Substitutions in a nanobody against Immunity protein 7

The target is Immunity protein 7 from Cyanophyceae, possibly a single domain of it: MYEYHGWITLRMTPGEIDNEEALLWEVHQTIKNVLSSFNHRNRISDLKIMNGQYFLWIAGSANHASSEAKDLFDLLELISSKTPGSYGLVYILDDEAPESLSNKFQVVRIARGQVEKFQDNLLSPCIPVIEDP

The starting nanobody, numbered sequentially along its chain, is: QVQLQESGGGLVQPGGSLRLSCSASGSIDRFNSMGWYRQALGKQRELVANIFSFGGTDYIDSVKGRFTISRDNAKNMVYLQMNSLKPEDTAVYFCNAKDIDYRVGNKEYDYWGQGTQVTVSS

Predicted starting complex, target first:
């Protein structure tokens, strides 16, 4: 099982630039076109402009990390490089990860042009993977 | 060690077509993305086209509608079909592959071919 859920706010730069909205409008069109190739029946990706903010939601589920993880991180690297001001989190559950990681969320942080993976050691959301009667 | 080798460059008249090929020494399924860059004399290297692991593509505006990137995983090949060539397309074209290590941070590895010359001239 490889599952992920995330959100990302799109921004051109971490700082301030004069033509941010115009640049972001153009780049978000490119991202939308790429997302149409990313979507299929086991994935959700949706990019909307809400209250003047550019929001991207993603989720997916696959039997194994393999190509699904590769596709996810390729998309996240695209976003980080095209819109370096973007920020957000993607939570990943991978039950085939090493035992120390298989019952914990891996958290991907998108910030300041970087895609970095962390382990959530503080929050242990109960995912009903194991049920004893 | 990954090795990329380009082929298919040459001299062509304006309006002509060329197909660039890039072969990899290993399976291209491992890469996050593959792409083509070009460098004209006296200019910086620029992205031309990219194909993502999920099949999406991205092009610079000046080549949209004229160039098509594709990949054939069974043959370990990436192609750039270049139609309606213009003198401005004259450059050395480089194949690129990106591999991302998901285990520790966002470490990205770039691999480059040696380049193939494309010259568009009457």

All structures and outcomes here are computed predictions, and real binding may differ.

Trial 1. We begin with S33E+D58R. The nanobody's S33, in CDR1, only grazes the target's D74, while D58, in CDR2, forms a salt bridge with the target's K82. The variant scores far below the starting design, which we keep. It has no reliable placement on the target, so we can only reason from the earlier structure. Each substitution puts a charge near a like charge, glutamate by D74 and arginine by K82, and either could be responsible.

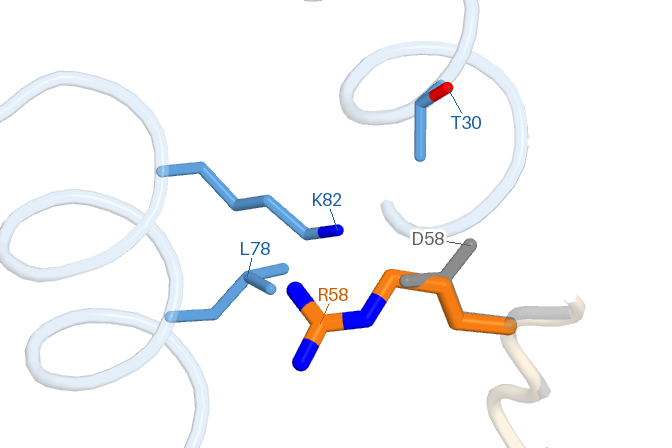
D58R laid onto the earlier design's pose near the target's T30, L78 and K82, with the old side chain gray, the new one orange and target residues blue. Throughout, dashed lines are the polar contacts of just the one model drawn; the description keeps to bonds found in a majority of the models.

Trial 2. Y102L changes a CDR3 tyrosine that rests against the target's helical residues A69, K70 and F73 and makes a backbone hydrogen bond to its K117. This is predicted to improve binding, and the variant becomes the best design so far. Leucine keeps A69, F73 and the backbone bond but lets go of K70. The nanobody's D99 now forms a salt bridge with that lysine, D29 loses its backbone bond to it, and I100 and N106 settle against F73. The gain may come from this rearrangement more than from leucine itself.

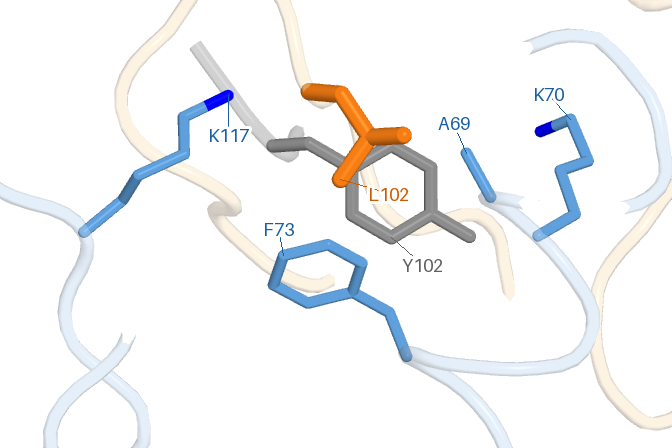
Y102L with the target's A69, K70, F73 and K117.

Trial 3. F54R replaces a CDR2 phenylalanine that nestles between target helices, touching V34, S37 and F38 on one side and D71, D74 and L75 on the other. The design ranks far worse, and F54 stays. The prediction cannot place this variant with confidence. Despite the nearby aspartates, much of the pocket is nonpolar, and a flexible, charged arginine probably cannot stand in for a flat hydrophobic ring.

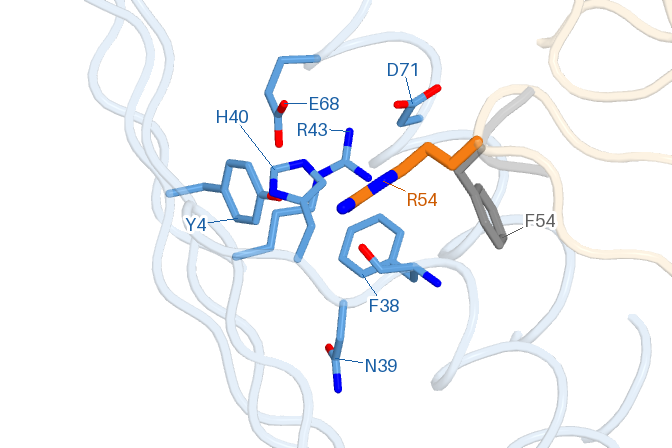
F54R laid onto the earlier design's pose, with target residues including F38, R43, E68 and D71.

Trial 4. Next is D58E+L102W. The nanobody's D58 pairs with the target's K82, and L102 lies against A69 and F73. The variant is predicted to bind more tightly than the best design so far, so both substitutions go forward. E58 preserves the salt bridge with a longer side chain. W102 keeps the leucine's contacts and spreads along the helix to the target's A65, S66 and K70. That broader coverage is a plausible source of the gain, though this trial cannot separate the two substitutions.

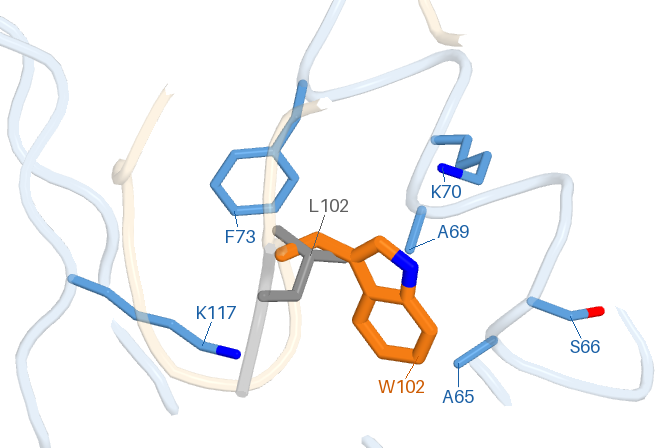
L102W with the target's A65, S66, A69, K70, F73 and K117.

Trial 5. F52L+G55S alters CDR2, where F52 covers the target's V34, D74 and L78, and G55 just brushes its S37. The result scores far below the best design so far and is dropped. No trustworthy complex emerges. Leucine may fill the space less well than the ring, or the loop may need the backbone freedom of glycine; we cannot tell which.

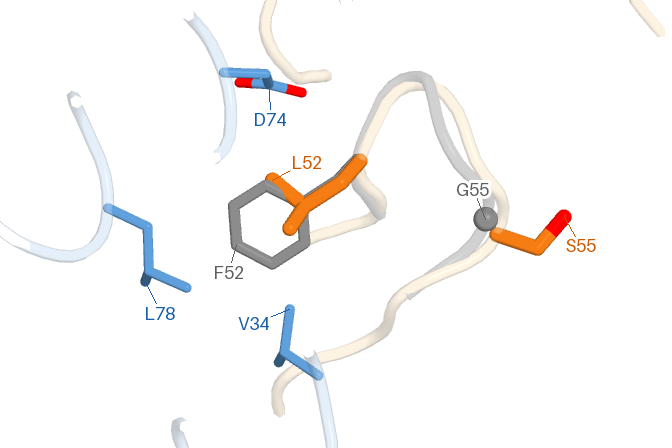
F52L+G55S laid onto the earlier design's pose, with the target's V34, D74 and L78.

Trial 6. N106L concerns a CDR3 asparagine that lies along a target strand, touching V115 and E116 and hydrogen bonding to the backbone of V115. The ranking is essentially unchanged, and we keep N106. Leucine gives up the hydrogen bond but adds contact with the target's F73 and K117. Elsewhere, the nanobody's D29 and S53 gain contact with K70, while R30 loses its bonds to K70 and D71, and D99 loses its salt bridge. Gains and losses seem to cancel.

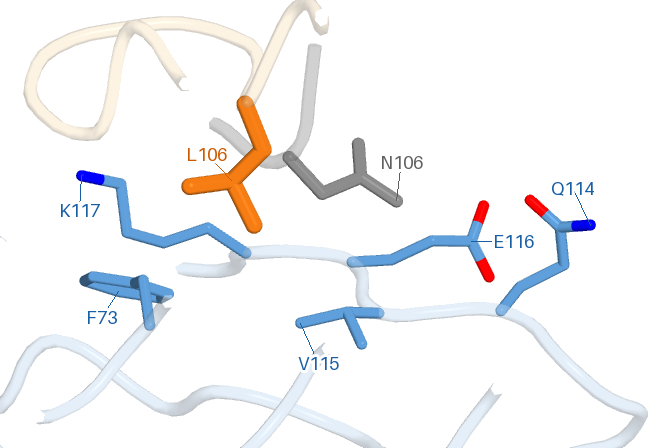
N106L with the target's F73 and the stretch from Q114 to K117.

Trial 7. N32S shortens a CDR1 asparagine that hydrogen bonds to the backbone of the target's K70 and leans against D74. It is predicted to impair binding severely, so we leave it behind. Serine still hydrogen bonds to K70 and also to D74, but the nanobody's R30 loses its salt bridge with D71, and F52 loses contact with V34 and D74. Asparagine may have just the reach to keep its neighbors seated, which additional hydrogen bonding does not replace.

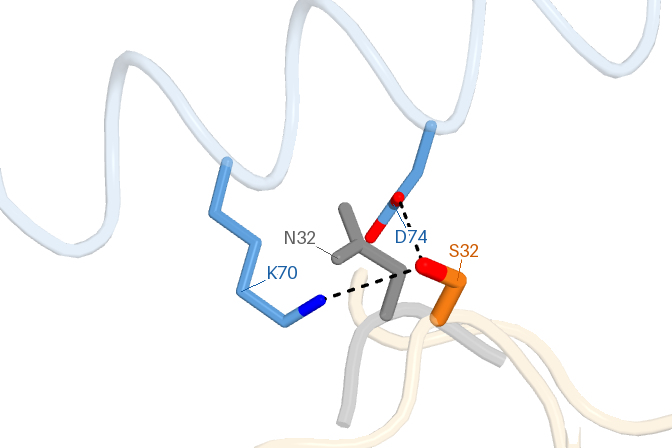
N32S with the target's K70 and D74.

Trial 8. At the same position, N32W puts tryptophan where asparagine meets the target's K70 backbone and D74. This ranks far worse than the best design so far, and N32 remains. The model finds no convincing way to seat the variant. The large ring probably crowds a close, polar contact and cannot reproduce the amide's hydrogen bond.

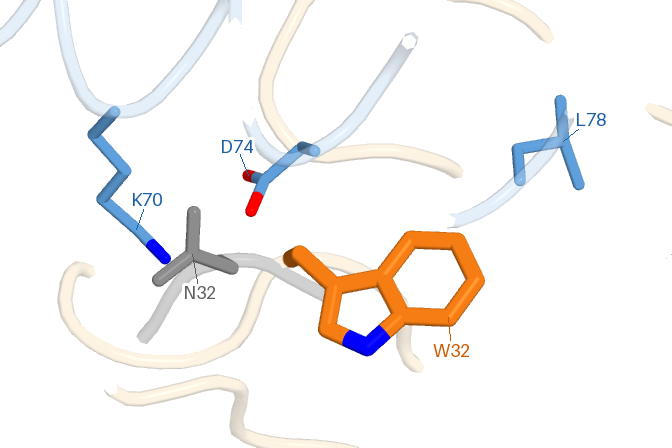
N32W with the target's K70, D74 and L78.

Trial 9. F52H exchanges the CDR2 ring lying over the target's V34, D74 and L78 for a smaller, polar one. The variant is predicted to bind more weakly and is not kept. Histidine retains D74 and L78, even adding a hydrogen bond to D74, but it no longer reaches V34. The nanobody's R30 also loses its salt bridge with D71. Hydrophobic coverage seems to be worth more here than the new polar bond.

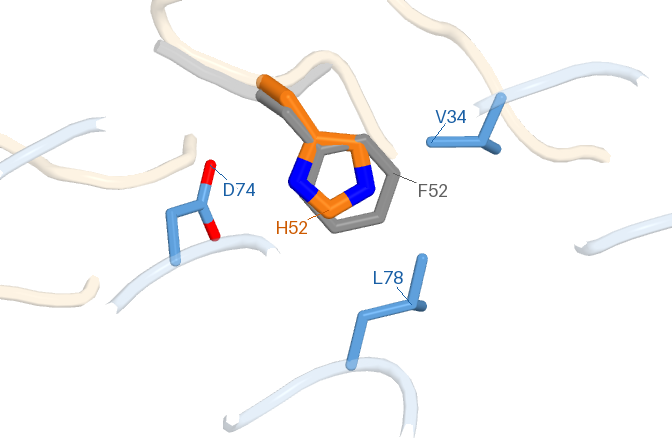
F52H with the target's V34, D74 and L78.

Trial 10. F52R puts a positive charge in place of that same phenylalanine, beside the target's V34, D74 and L78. It scores far below the best design so far, and we retain F52. The variant's position on the target is too uncertain to read contacts from. Arginine could in principle pair with D74, but its charge would sit beside valine and leucine. All our variants here are consistent with a preference for a full-sized nonpolar ring.

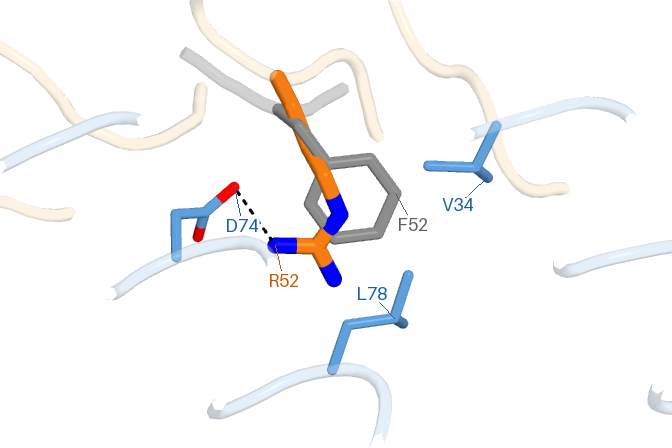
F52R with the target's V34, D74 and L78.

Trial 11. N32T+I100Y combines a substitution in CDR1, where N32 meets the target's K70 and D74, with one in CDR3, where I100 touches its F73 and E77. The pair ranks worse and is set aside. Y100 has the same partners as isoleucine. T32 bonds to D74 but drops the K70 backbone bond, while the backbone of the nanobody's F31 picks up K70. R30 loses its salt bridge, F52 its contact with D74, and S53 its backbone bond to D74. The resemblance to N32S makes threonine a suspect, but tyrosine may contribute too.

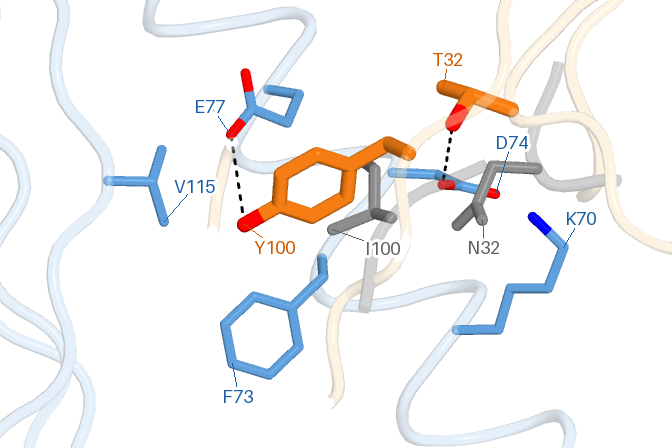
N32T+I100Y with the target's K70, F73, D74, E77 and V115.

Trial 12. W102Y restores the original tyrosine where the nanobody's tryptophan spans the target's A65, S66, A69, K70 and F73, with a backbone bond to K117. Binding is predicted to weaken, so W102 stays. Tyrosine loses A65, S66 and the K117 bond. The nanobody's R30 and D99 lose their salt bridges, and new contacts from D29, S53 and F54 apparently do not compensate. Since leucine also beats tyrosine, size alone cannot explain this position. Both favored residues accompany the salt bridge from D99 to the target's K70, which may be part of the answer.

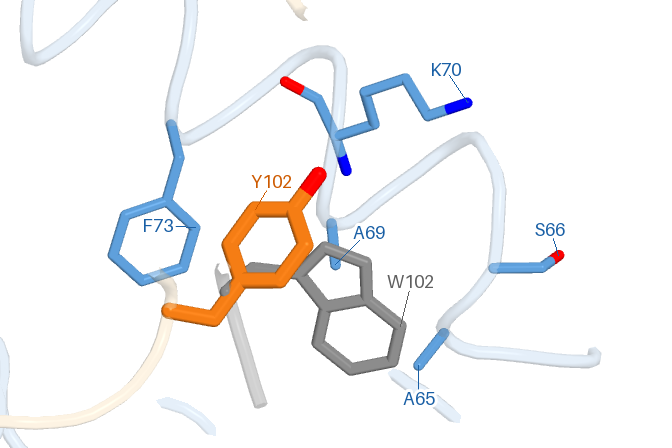
W102Y with the target's A65, S66, A69, K70 and F73.

Trial 13. S53Y enlarges a CDR2 serine that hydrogen bonds to the target's D71 and D74, with a further bond from its backbone to D74. The variant falls far below the best design so far in the ranking and is discarded. We get no dependable structure of the complex. Tyrosine also has a hydroxyl, but carries it at the end of a bulky ring, probably too far out to fit between these aspartates.

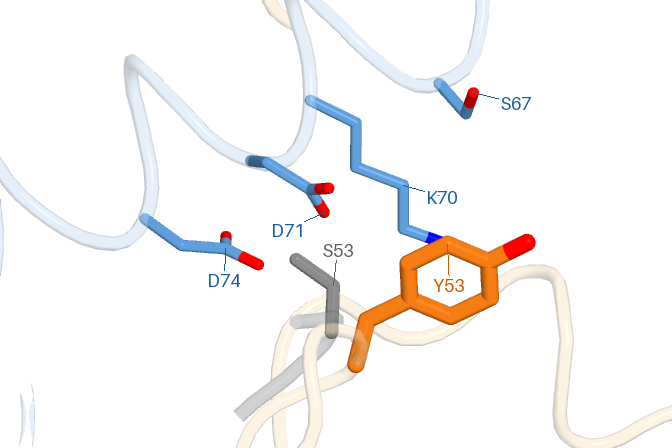
S53Y with the target's S67, K70, D71 and D74.

Trial 14. S33T adds a methyl group to the CDR1 serine that only skims the target's D74. This is predicted to improve binding, and we carry it forward. T33 hydrogen bonds to D74 through both its side chain and its backbone, while the nanobody's W102 gives up contact with K70. The branched side chain may hold the hydroxyl and the loop in a better orientation, offering hydrogen bond donors to the aspartate without the repulsion a glutamate could bring.

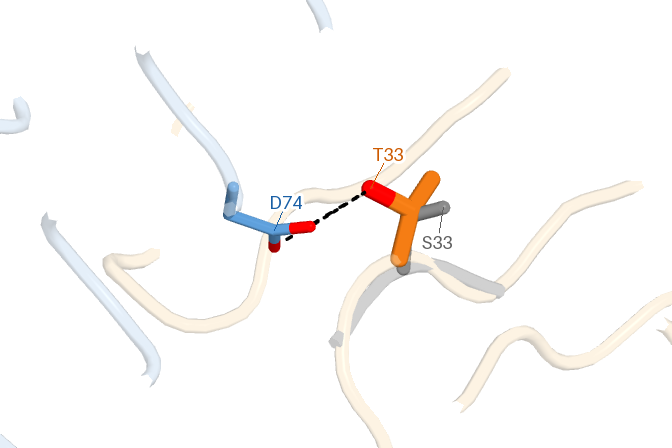
S33T with the target's D74.

Trial 15. N106L+E108K changes CDR3, where N106 now only brushes the target's V115 and E116, and E108 sits close to the like charge of its E77. The variant scores above the best design so far and takes its place. L106 rests against the target's F73 and V115, and K108 lies against E77 and forms a salt bridge with it. The nanobody's R103 loses a backbone bond to K117. Turning repulsion into attraction is an appealing explanation, especially as N106L alone made little difference earlier. That was in a different background, however, so the credit remains with the pair.

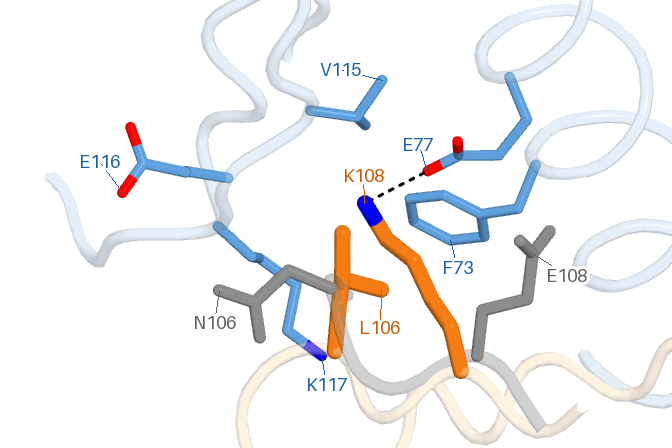
N106L+E108K with the target's F73, E77, V115, E116 and K117.

The best design overall carries S33T+D58E+Y102W+N106L+E108K. It ranks far better than the start, and its interface is predicted with confidence. Its sequence is: QVQLQESGGGLVQPGGSLRLSCSASGSIDRFNTMGWYRQALGKQRELVANIFSFGGTEYIDSVKGRFTISRDNAKNMVYLQMNSLKPEDTAVYFCNAKDIDWRVGLKKYDYWGQGTQVTVSS

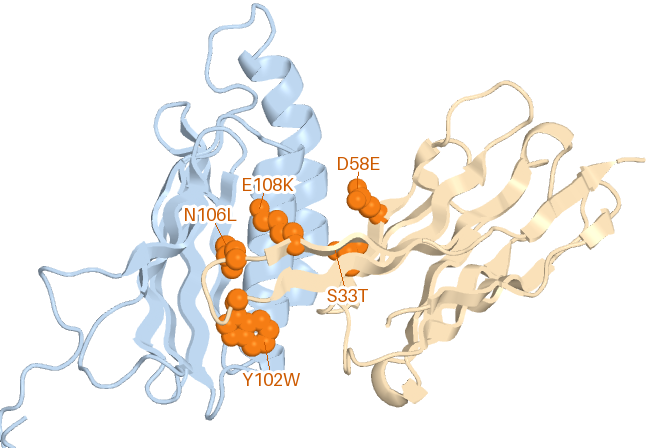
The final complex, with the target pale blue, the nanobody pale orange and the side chains that differ from the start as orange spheres.

So what does this target want from a binder? The predictions favor phenylalanines at nanobody positions 52 and 54, covering the target's nonpolar V34, F38, L75 and L78. Along the target's K70, D71 and D74, they favor compact hydrogen bonding residues: asparagine at 32, threonine at 33 and serine at 53. Around the target's F73, they favor a hydrophobic CDR3 surface of I100, W102 and L106, with the tryptophan reaching to A65 and its backbone bonded to K117. Complementary charges complete the modelled interface, with the nanobody's R30, E58, D99 and K108 facing the target's D71, K82, K70 and E77, respectively.

The predictions argue against charged or polar replacements for the CDR2 phenylalanines, bulky rings at 32 or 53, a shorter side chain at 32, and tyrosine at 102. They also suggest avoiding like charges opposite the target's D74, E77 and K82, although that evidence comes only from paired substitutions.